The target is an XRE family transcriptional regulator from Bacteroidota, possibly just one domain of it.

Target sequence: MNGKKKSKEPKTLLEDQQEIIQKIGDRIKELRISQGHTSSEKFAFENEIDRAQYGRYERGTDMRISTLVRVLRALNIDIETFFSEGFKDKK

Starting minibinder: SELERKIEKAMRHVKRIAEFAAEKLKENGVSIKFSFREDLENDILSAKLIGTDGNGRVLFEYSLDVDNKEPMTEELLREIGEIFAEKVIRALQ

Backbone model:
């Protein structure tokens, strides 16, 4: 009862976030593979990105913005370009 | 249990990586250690390979998620081992 004081909270804020997080993971994986880095373990280790968690990020696990920045640097892509493709809703 | 099988598999891969790394490290005075890390907040368990110098200072480490989904072929394990060795040698310098 008392936890409903903020009753207008979005119904599934995490679900909306999950959709975008999944798209980010998919885009990272696509870019990695397109650059010839066929192994996620080797790519992450080579670039000193997030030791044990990197594969989970490509599969849609949430990451810190600082982690995303590190990944984008390793992929040689700036944040504006990264988000310029693959995040529009399809109709 | 399935968790125990995943741990054993991850440790086998890490040990294989260590064997490949050792081929490159043999004259550099580096010790290799194994351990596990639990990150209960994120539900992650990792098998770790740790390279130390003669004084026990950590030079570099590799961590493998026991839930890793990528096939860890002999070629990939060798490549990771060679990278690990290079990074450890670099940290000595």
């Amino acid at each position: 009862m008392n936890g409903k004081k903020k009753s207008k909270e979005p119904k599934t804020l995490l679900e909306d976030q999950q959709e975008i997080i999944q798209k980010i993971g998919d885009r990272i994986k696509e870019l990695r593979i397109s650059q010839g880095h066929t192994s996620s373990e080797k790519f992450a280790f080579e670039n000193e990105i997030d030791r044990a968690q990197y594969g989970r990020y490509e599969r849609g696990t949430d990451m810190r913005i600082s982690t995303l920045v590190r990944v984008l640097r390793a992929l040689n892509i700036d944040i504006e370009t990264f988000f310029s493709e693959g995040f529009k809703d399809k109709k | 249990s399935e968790l125990e099988r995943k741990i054993e598999k991850a440790m086998r891969h890490v040990k294989r990586i260590a064997e490949f790394a050792a081929e490159k490290l043999k004259e550099n005075g580096v010790s290799i250690k194994f351990s596990f890390r639990e990150d209960l907040e994120n539900d992650i368990l990792s098998a770790k390979l740790i390279g130390t110098d003669g004084n026990g200072r950590v030079l570099f480490e590799y961590s493998l998620d026991v839930d890793n989904k990528e096939p860890m072929t002999e070629e990939l394990l060798r490549e990771i081992g060679e990278i690990f060795a290079e990074k450890v040698i670099r940290a000595l310098q």

All structures and binding effects here are predicted by computation; none is measured.

## Round 1: K87E

Does the K87E variant show enhanced predicted affinity over the starting design?

Prediction: No, diminished. The binder's K87, in helix 2, lies against target F45 and forms a salt bridge with target E48. With glutamate there, no reliable bound pose emerges, probably because attraction to E48 turns into repulsion.

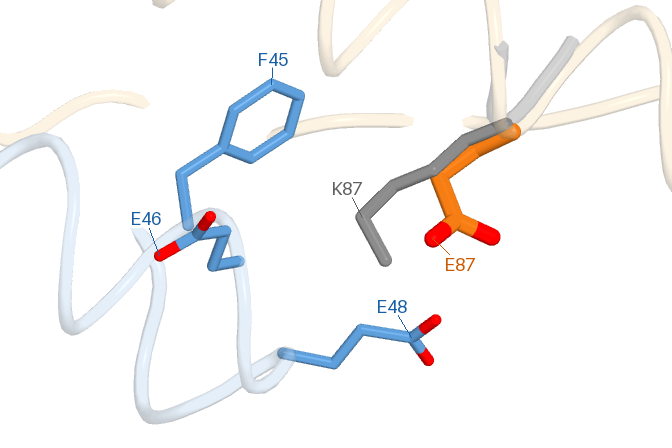
K87E overlaid on the earlier pose near target F45, E46 and E48, with the old side chain gray, the new one orange and target residues blue. Each close-up shows one of several predicted models, with close polar atoms joined by dashes; the text counts only contacts that most of the models share.

## Round 2: Y62K

After Y62K, is the binder expected to attach better than before?

Prediction: No, it attaches less well. The binder's Y62, on strand 3, hydrogen-bonds to target E41 and rests against target F45. Lysine leaves the pose uncertain. Its charge could suit E41, but a flexible chain is probably a poor substitute for the ring.

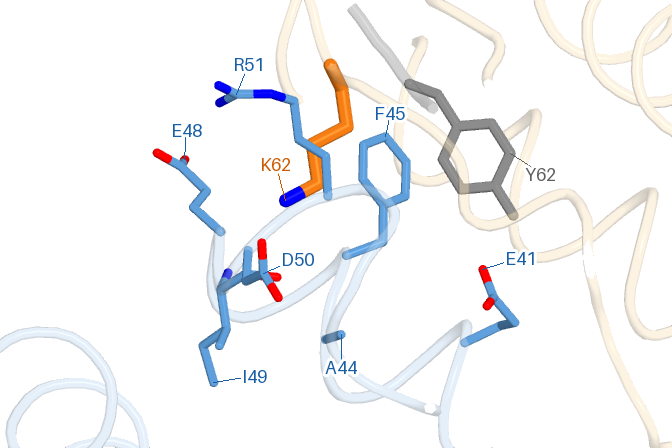
Y62K overlaid on the earlier pose, with nearby target residues including E41, F45 and R51.

## Round 3: E61D

Would the E61D variant be predicted to bind less well than the running best?

Prediction: No, it would bind better. On strand 3, the binder's E61 grazes target F45 and R51, while the shorter aspartate grazes only F45. Binder L64 also loses contact with target E41, so the contacts do not explain the gain. E61D is carried forward.

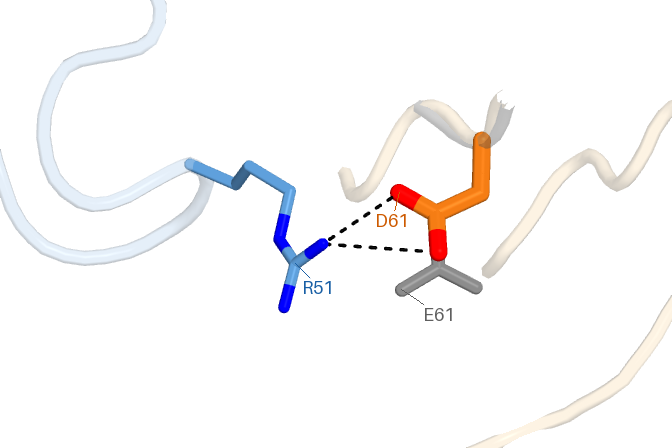
E61D beside target R51, with the old binder overlaid on the new pose.

## Round 4: Y62L

I'm deciding whether to order the Y62L variant. Is it predicted to bind better or worse than the running best?

Prediction: Worse; binding drops sharply. Leucine cannot make the binder tyrosine's hydrogen bond to target E41 and offers no ring to target F45, and no dependable pose is found. Taken with Y62K, this suggests the site needs tyrosine's combination of ring and hydroxyl.

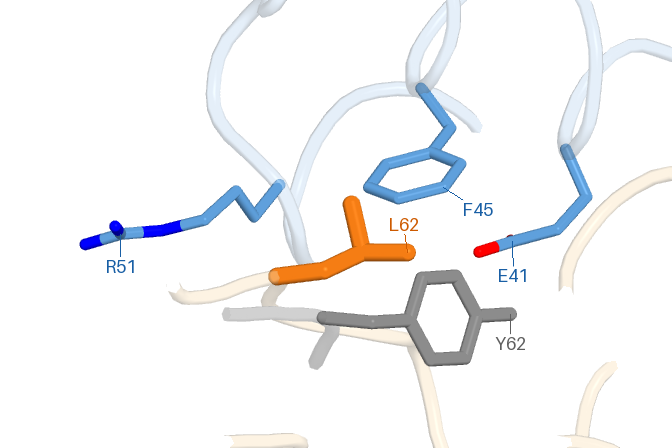
Y62L overlaid on the earlier pose near target E41, F45 and R51.

## Round 5: F60Q

Does F60Q reduce the binder's predicted affinity?

Prediction: No, it raises it greatly. The binder's F60, on strand 3, touches target F45 and E48; glutamine keeps only the F45 contact. Binder K87 also loses its contact and backbone hydrogen bond with target E46. These losses do not account for the gain, though a polar amide may suit this acidic neighborhood better than a hydrophobic ring. F60Q joins E61D in the running best.

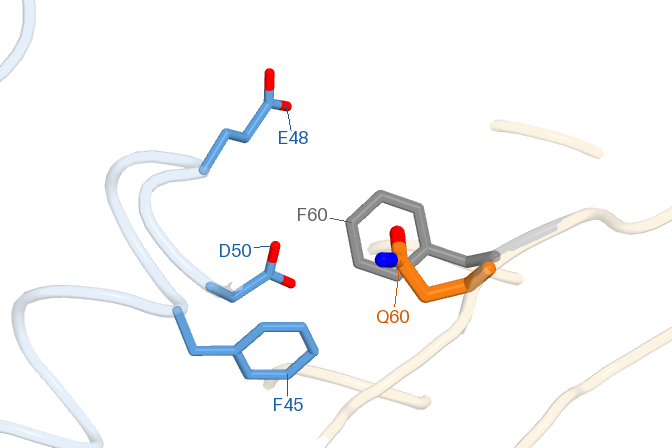
F60Q beside target F45, E48 and D50.

## Round 6: L76P

I'm tempted to drop L76P from the panel. Would that mean missing a better predicted binder?

Prediction: No, drop it; binding declines steeply. The binder's L76 sits against target S39, which proline only brushes. New contacts from binder I80 to target E41 and K42 do not compensate. Proline lacks the backbone NH that a helix relies on, so it probably also distorts helix 2.

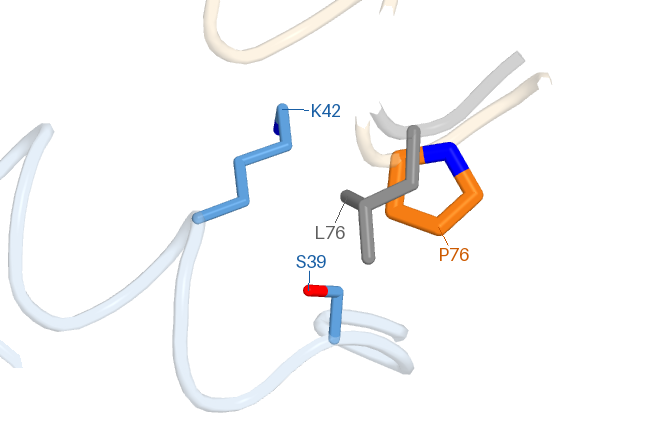
L76P beside target S39 and K42.

## Round 7: D61S

Does the D61S variant show enhanced predicted affinity over the running best?

Prediction: No, diminished. The binder's D61 only skims target F45, whereas serine gives a backbone hydrogen bond to target R51. The contacts do not explain the decline, and an added hydrogen bond evidently need not improve a design.

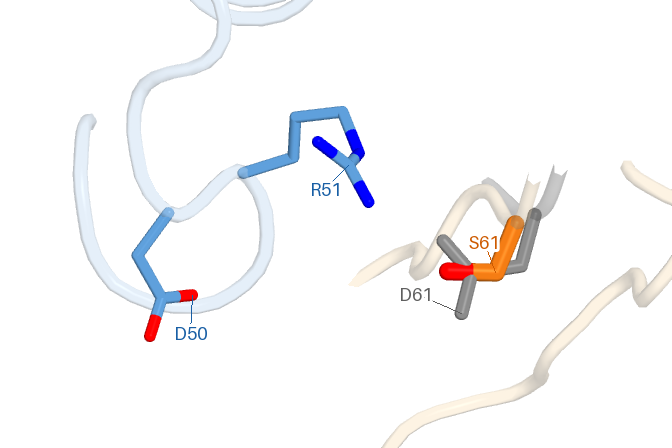
D61S beside target D50 and R51.

## Round 8: K87L

After K87L, is the binder expected to attach better than before?

Prediction: No, it attaches much less well. Leucine could in principle cover target F45 as the binder's lysine does, but it cannot form the salt bridge to target E48. The pose becomes unreliable, suggesting that merely avoiding a negative charge here is not enough.

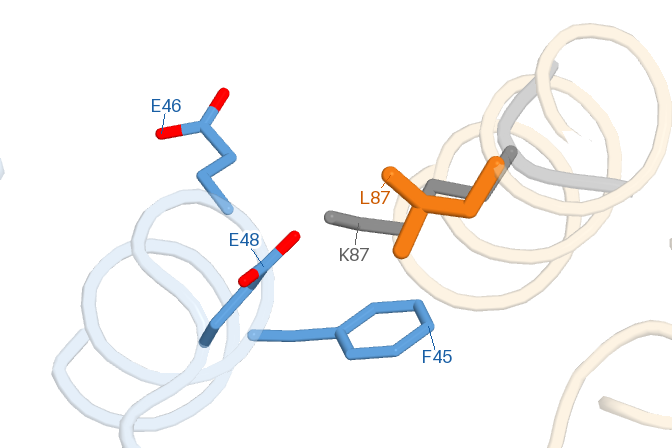
K87L overlaid on the earlier pose near target F45, E46 and E48.

## Round 9: D65N

Would the D65N variant be predicted to bind less well than the running best?

Prediction: Yes, less well. The binder's D65, on strand 3, forms a salt bridge with target R56; asparagine instead hydrogen-bonds to the backbone of target A52. Binder I44 loses contact with R56 too. Binder D61 gains a salt bridge and backbone hydrogen bond to target R51, which binder Y62 now also touches, but the hold on R56 seems to matter more.

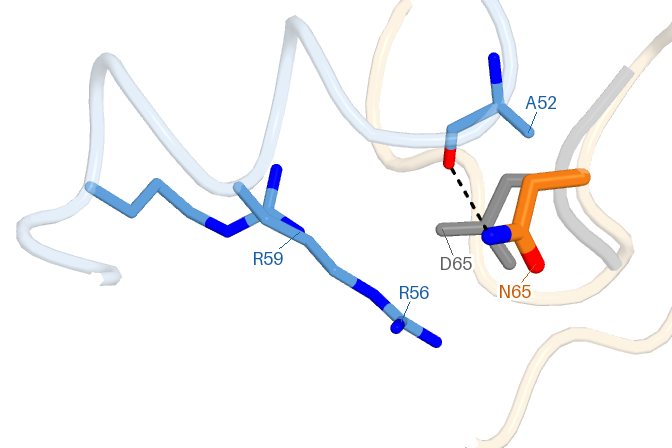
D65N beside target A52, R56 and R59.

## Round 10: F36E

I'm deciding whether to order the F36E variant. Is it predicted to bind better or worse than the running best?

Prediction: Better; binding improves. Neither residue at this position on the binder's strand 1 touches the target consistently. Elsewhere, binder K87 gains a hydrogen bond to the backbone of target F45, and binder D43 loses its backbone hydrogen bond to target R56. The benefit is presumably indirect, perhaps a shift in how the binder sits. F36E is carried forward with E61D and F60Q.

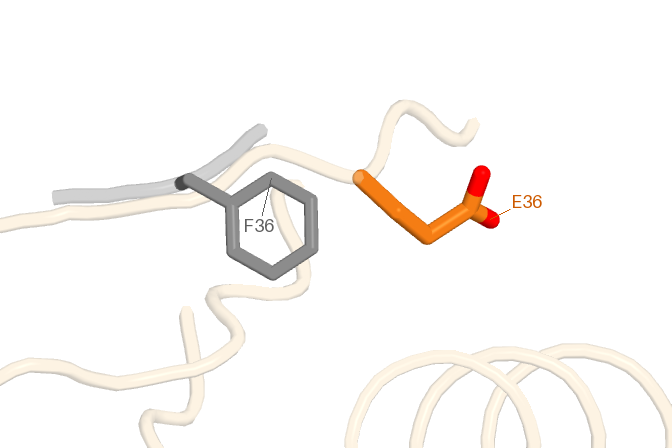
F36E, with the old binder overlaid on the new pose and no target residue close enough to draw.

## Round 11: M72E

Does M72E reduce the binder's predicted affinity?

Prediction: Yes, it reduces it greatly. The binder's loop residue M72 lies against target E41, while glutamate makes no lasting contact. Binder Y62 loses its hydrogen bond to E41, binder E70 its bond to the E41 backbone, and binder K69 its contact with target R59. Binder E70 and I80 gain contacts with target S40 and K42, respectively, but another acid near E41 probably unsettles the patch.

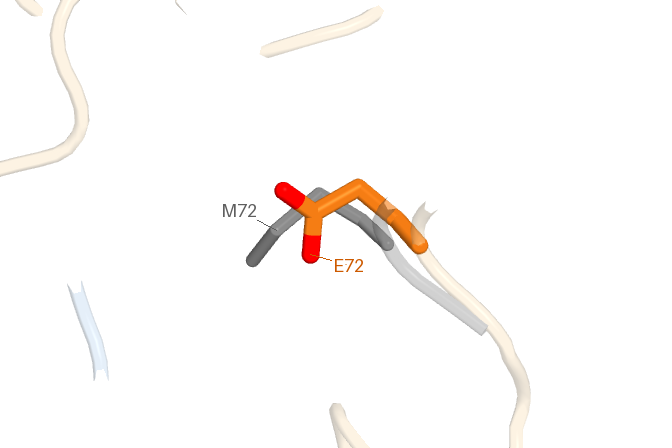
M72E, with the old binder overlaid on the new pose and no target residue within drawing range.

## Round 12: V66P

I'm tempted to drop V66P from the panel. Would that mean missing a better predicted binder?

Prediction: No, drop it; binding declines. Neither valine nor proline in this binder loop has a stable target contact. Binder D65 gains a salt bridge to target R59, binder N68 touches and hydrogen-bonds to target E41, and binder E70 no longer brings its like charge close to E41. These favorable-looking changes leave the decline unexplained, though proline may strain the loop.

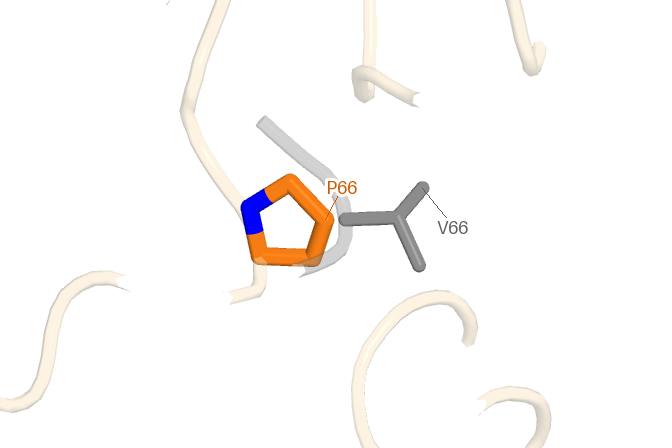
V66P, with no target residue near enough to show.

## Round 13: K15E

Does the K15E variant show enhanced predicted affinity over the running best?

Prediction: No, comparable. On the binder's helix 1, neither lysine nor glutamate keeps contact with the target, which probably explains why reversing the charge matters so little. K15 stays.

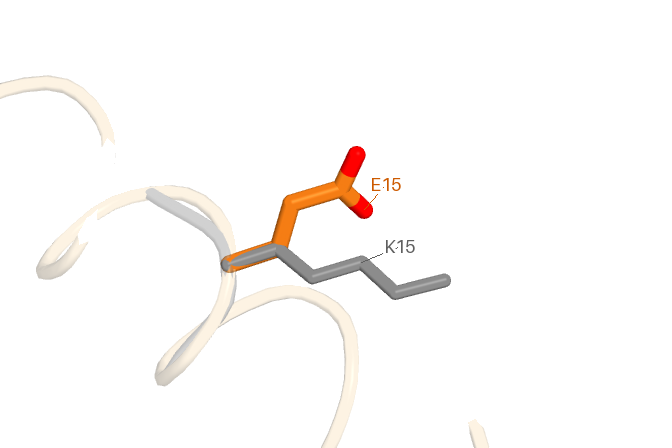
K15E, with the old binder overlaid on the new pose and no target residue close enough to appear.

## Round 14: E70Y

After E70Y, is the binder expected to attach better than before?

Prediction: No, it attaches far less well. The binder's loop residue E70 touches target S39 and E41 and hydrogen-bonds to S39, S40 and the backbone of S40 and E41. Tyrosine yields no trustworthy pose. The carboxylate probably caps the start of a target helix, where backbone NH groups need acceptors, and that appears to outweigh repulsion from E41.

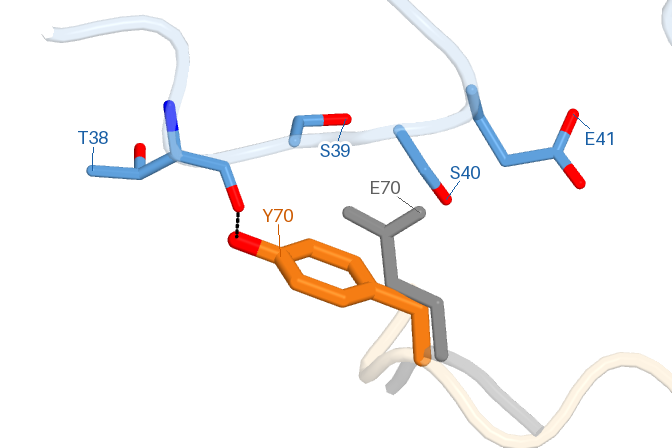
E70Y beside target T38, S39, S40 and E41.

## Round 15: D67Y

Would the D67Y variant be predicted to bind less well than the running best?

Prediction: No, about as well. The binder's loop residue D67 forms a salt bridge with target R56, whereas tyrosine makes only glancing contact with R56 and R59. This bridge seems dispensable, perhaps because binder D65 also pairs with R56. The running best keeps D67.

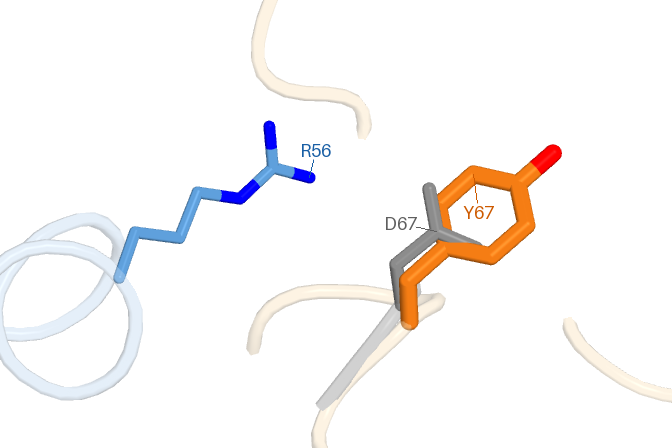
D67Y beside target R56.

## Round 16: K87M

I'm deciding whether to order the K87M variant. Is it predicted to bind better or worse than the running best?

Prediction: Worse; binding drops heavily. The binder's K87 now touches target F45, hydrogen-bonds to its backbone and pairs with target E48. Methionine has a similar shape but no charged tip, and like glutamate and leucine it gives no credible pose. The amino group therefore looks like the key feature.

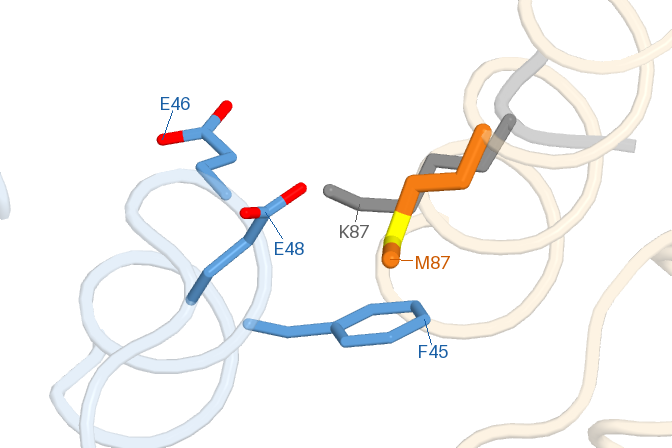
K87M overlaid on the earlier pose near target F45, E46 and E48.

## Round 17: D61N

Does D61N reduce the binder's predicted affinity?

Prediction: No, it leaves it about as is. Both aspartate and asparagine on the binder only brush target F45. Since glutamate and serine each fare worse than aspartate, size and shape may count for more here than charge. D61 stays.

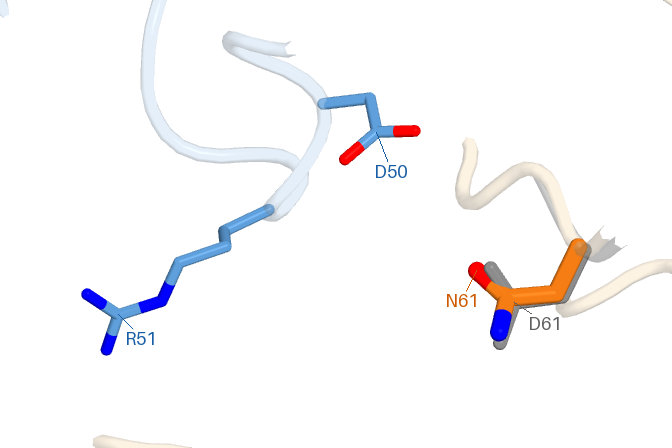
D61N beside target D50 and R51.

## Round 18: I83H

I'm tempted to drop I83H from the panel. Would that mean missing a better predicted binder?

Prediction: No, drop it; binding declines markedly. The binder's I83, in helix 2, nestles against target K42, F45 and E46. Histidine keeps the last two contacts but loses K42. A flat, polar ring probably fills this space less well than a branched hydrocarbon.

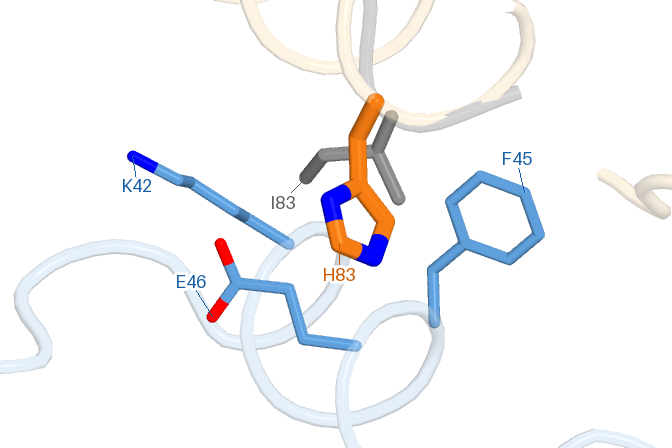
I83H beside target K42, F45 and E46.

## What the target wants

The best design overall carries F36E, F60Q and E61D and is predicted to bind far better than the start.

Final sequence: SELERKIEKAMRHVKRIAEFAAEKLKENGVSIKFSEREDLENDILSAKLIGTDGNGRVLQDYSLDVDNKEPMTEELLREIGEIFAEKVIRALQ

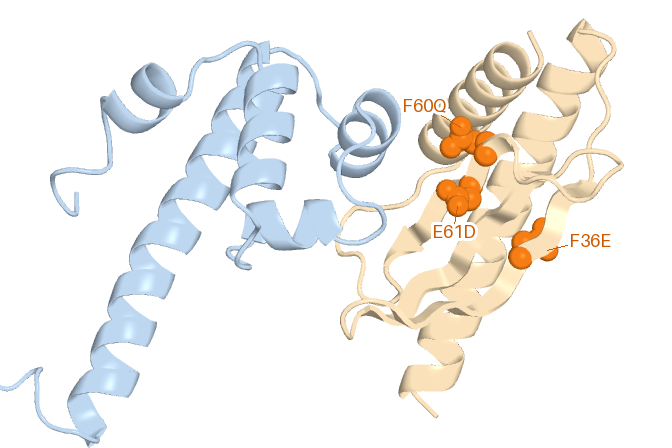
The final complex, with the target pale blue, the binder pale orange and the side chains that differ from the start as orange spheres.

The predictions favor surrounding target F45 with the binder's Q60, Y62, I80, I83, F84 and K87. They prefer tyrosine at 62, which also reaches target E41, a branched hydrophobic side chain at 83, and lysine at 87 to pair with target E48. Around target S39 to E41, they favor the binder's hydrogen-bonding carboxylate at 70 and nonpolar side chains at 72 and 76. Target R56 is best met by an acid at binder position 65, while 67 is more forgiving. Binder I44, L64, K69 and E79 also contribute contacts, but are untested.

The modelled gains come from the margins and beyond: on the binder, glutamine at 60, aspartate at 61 (asparagine does about as well) and glutamate at 36. The predictions argue against removing the binder's charges at 65, 70 or 87, replacing Y62 with lysine or leucine, or introducing an acid at 72, histidine at 83, or proline at 66 or 76.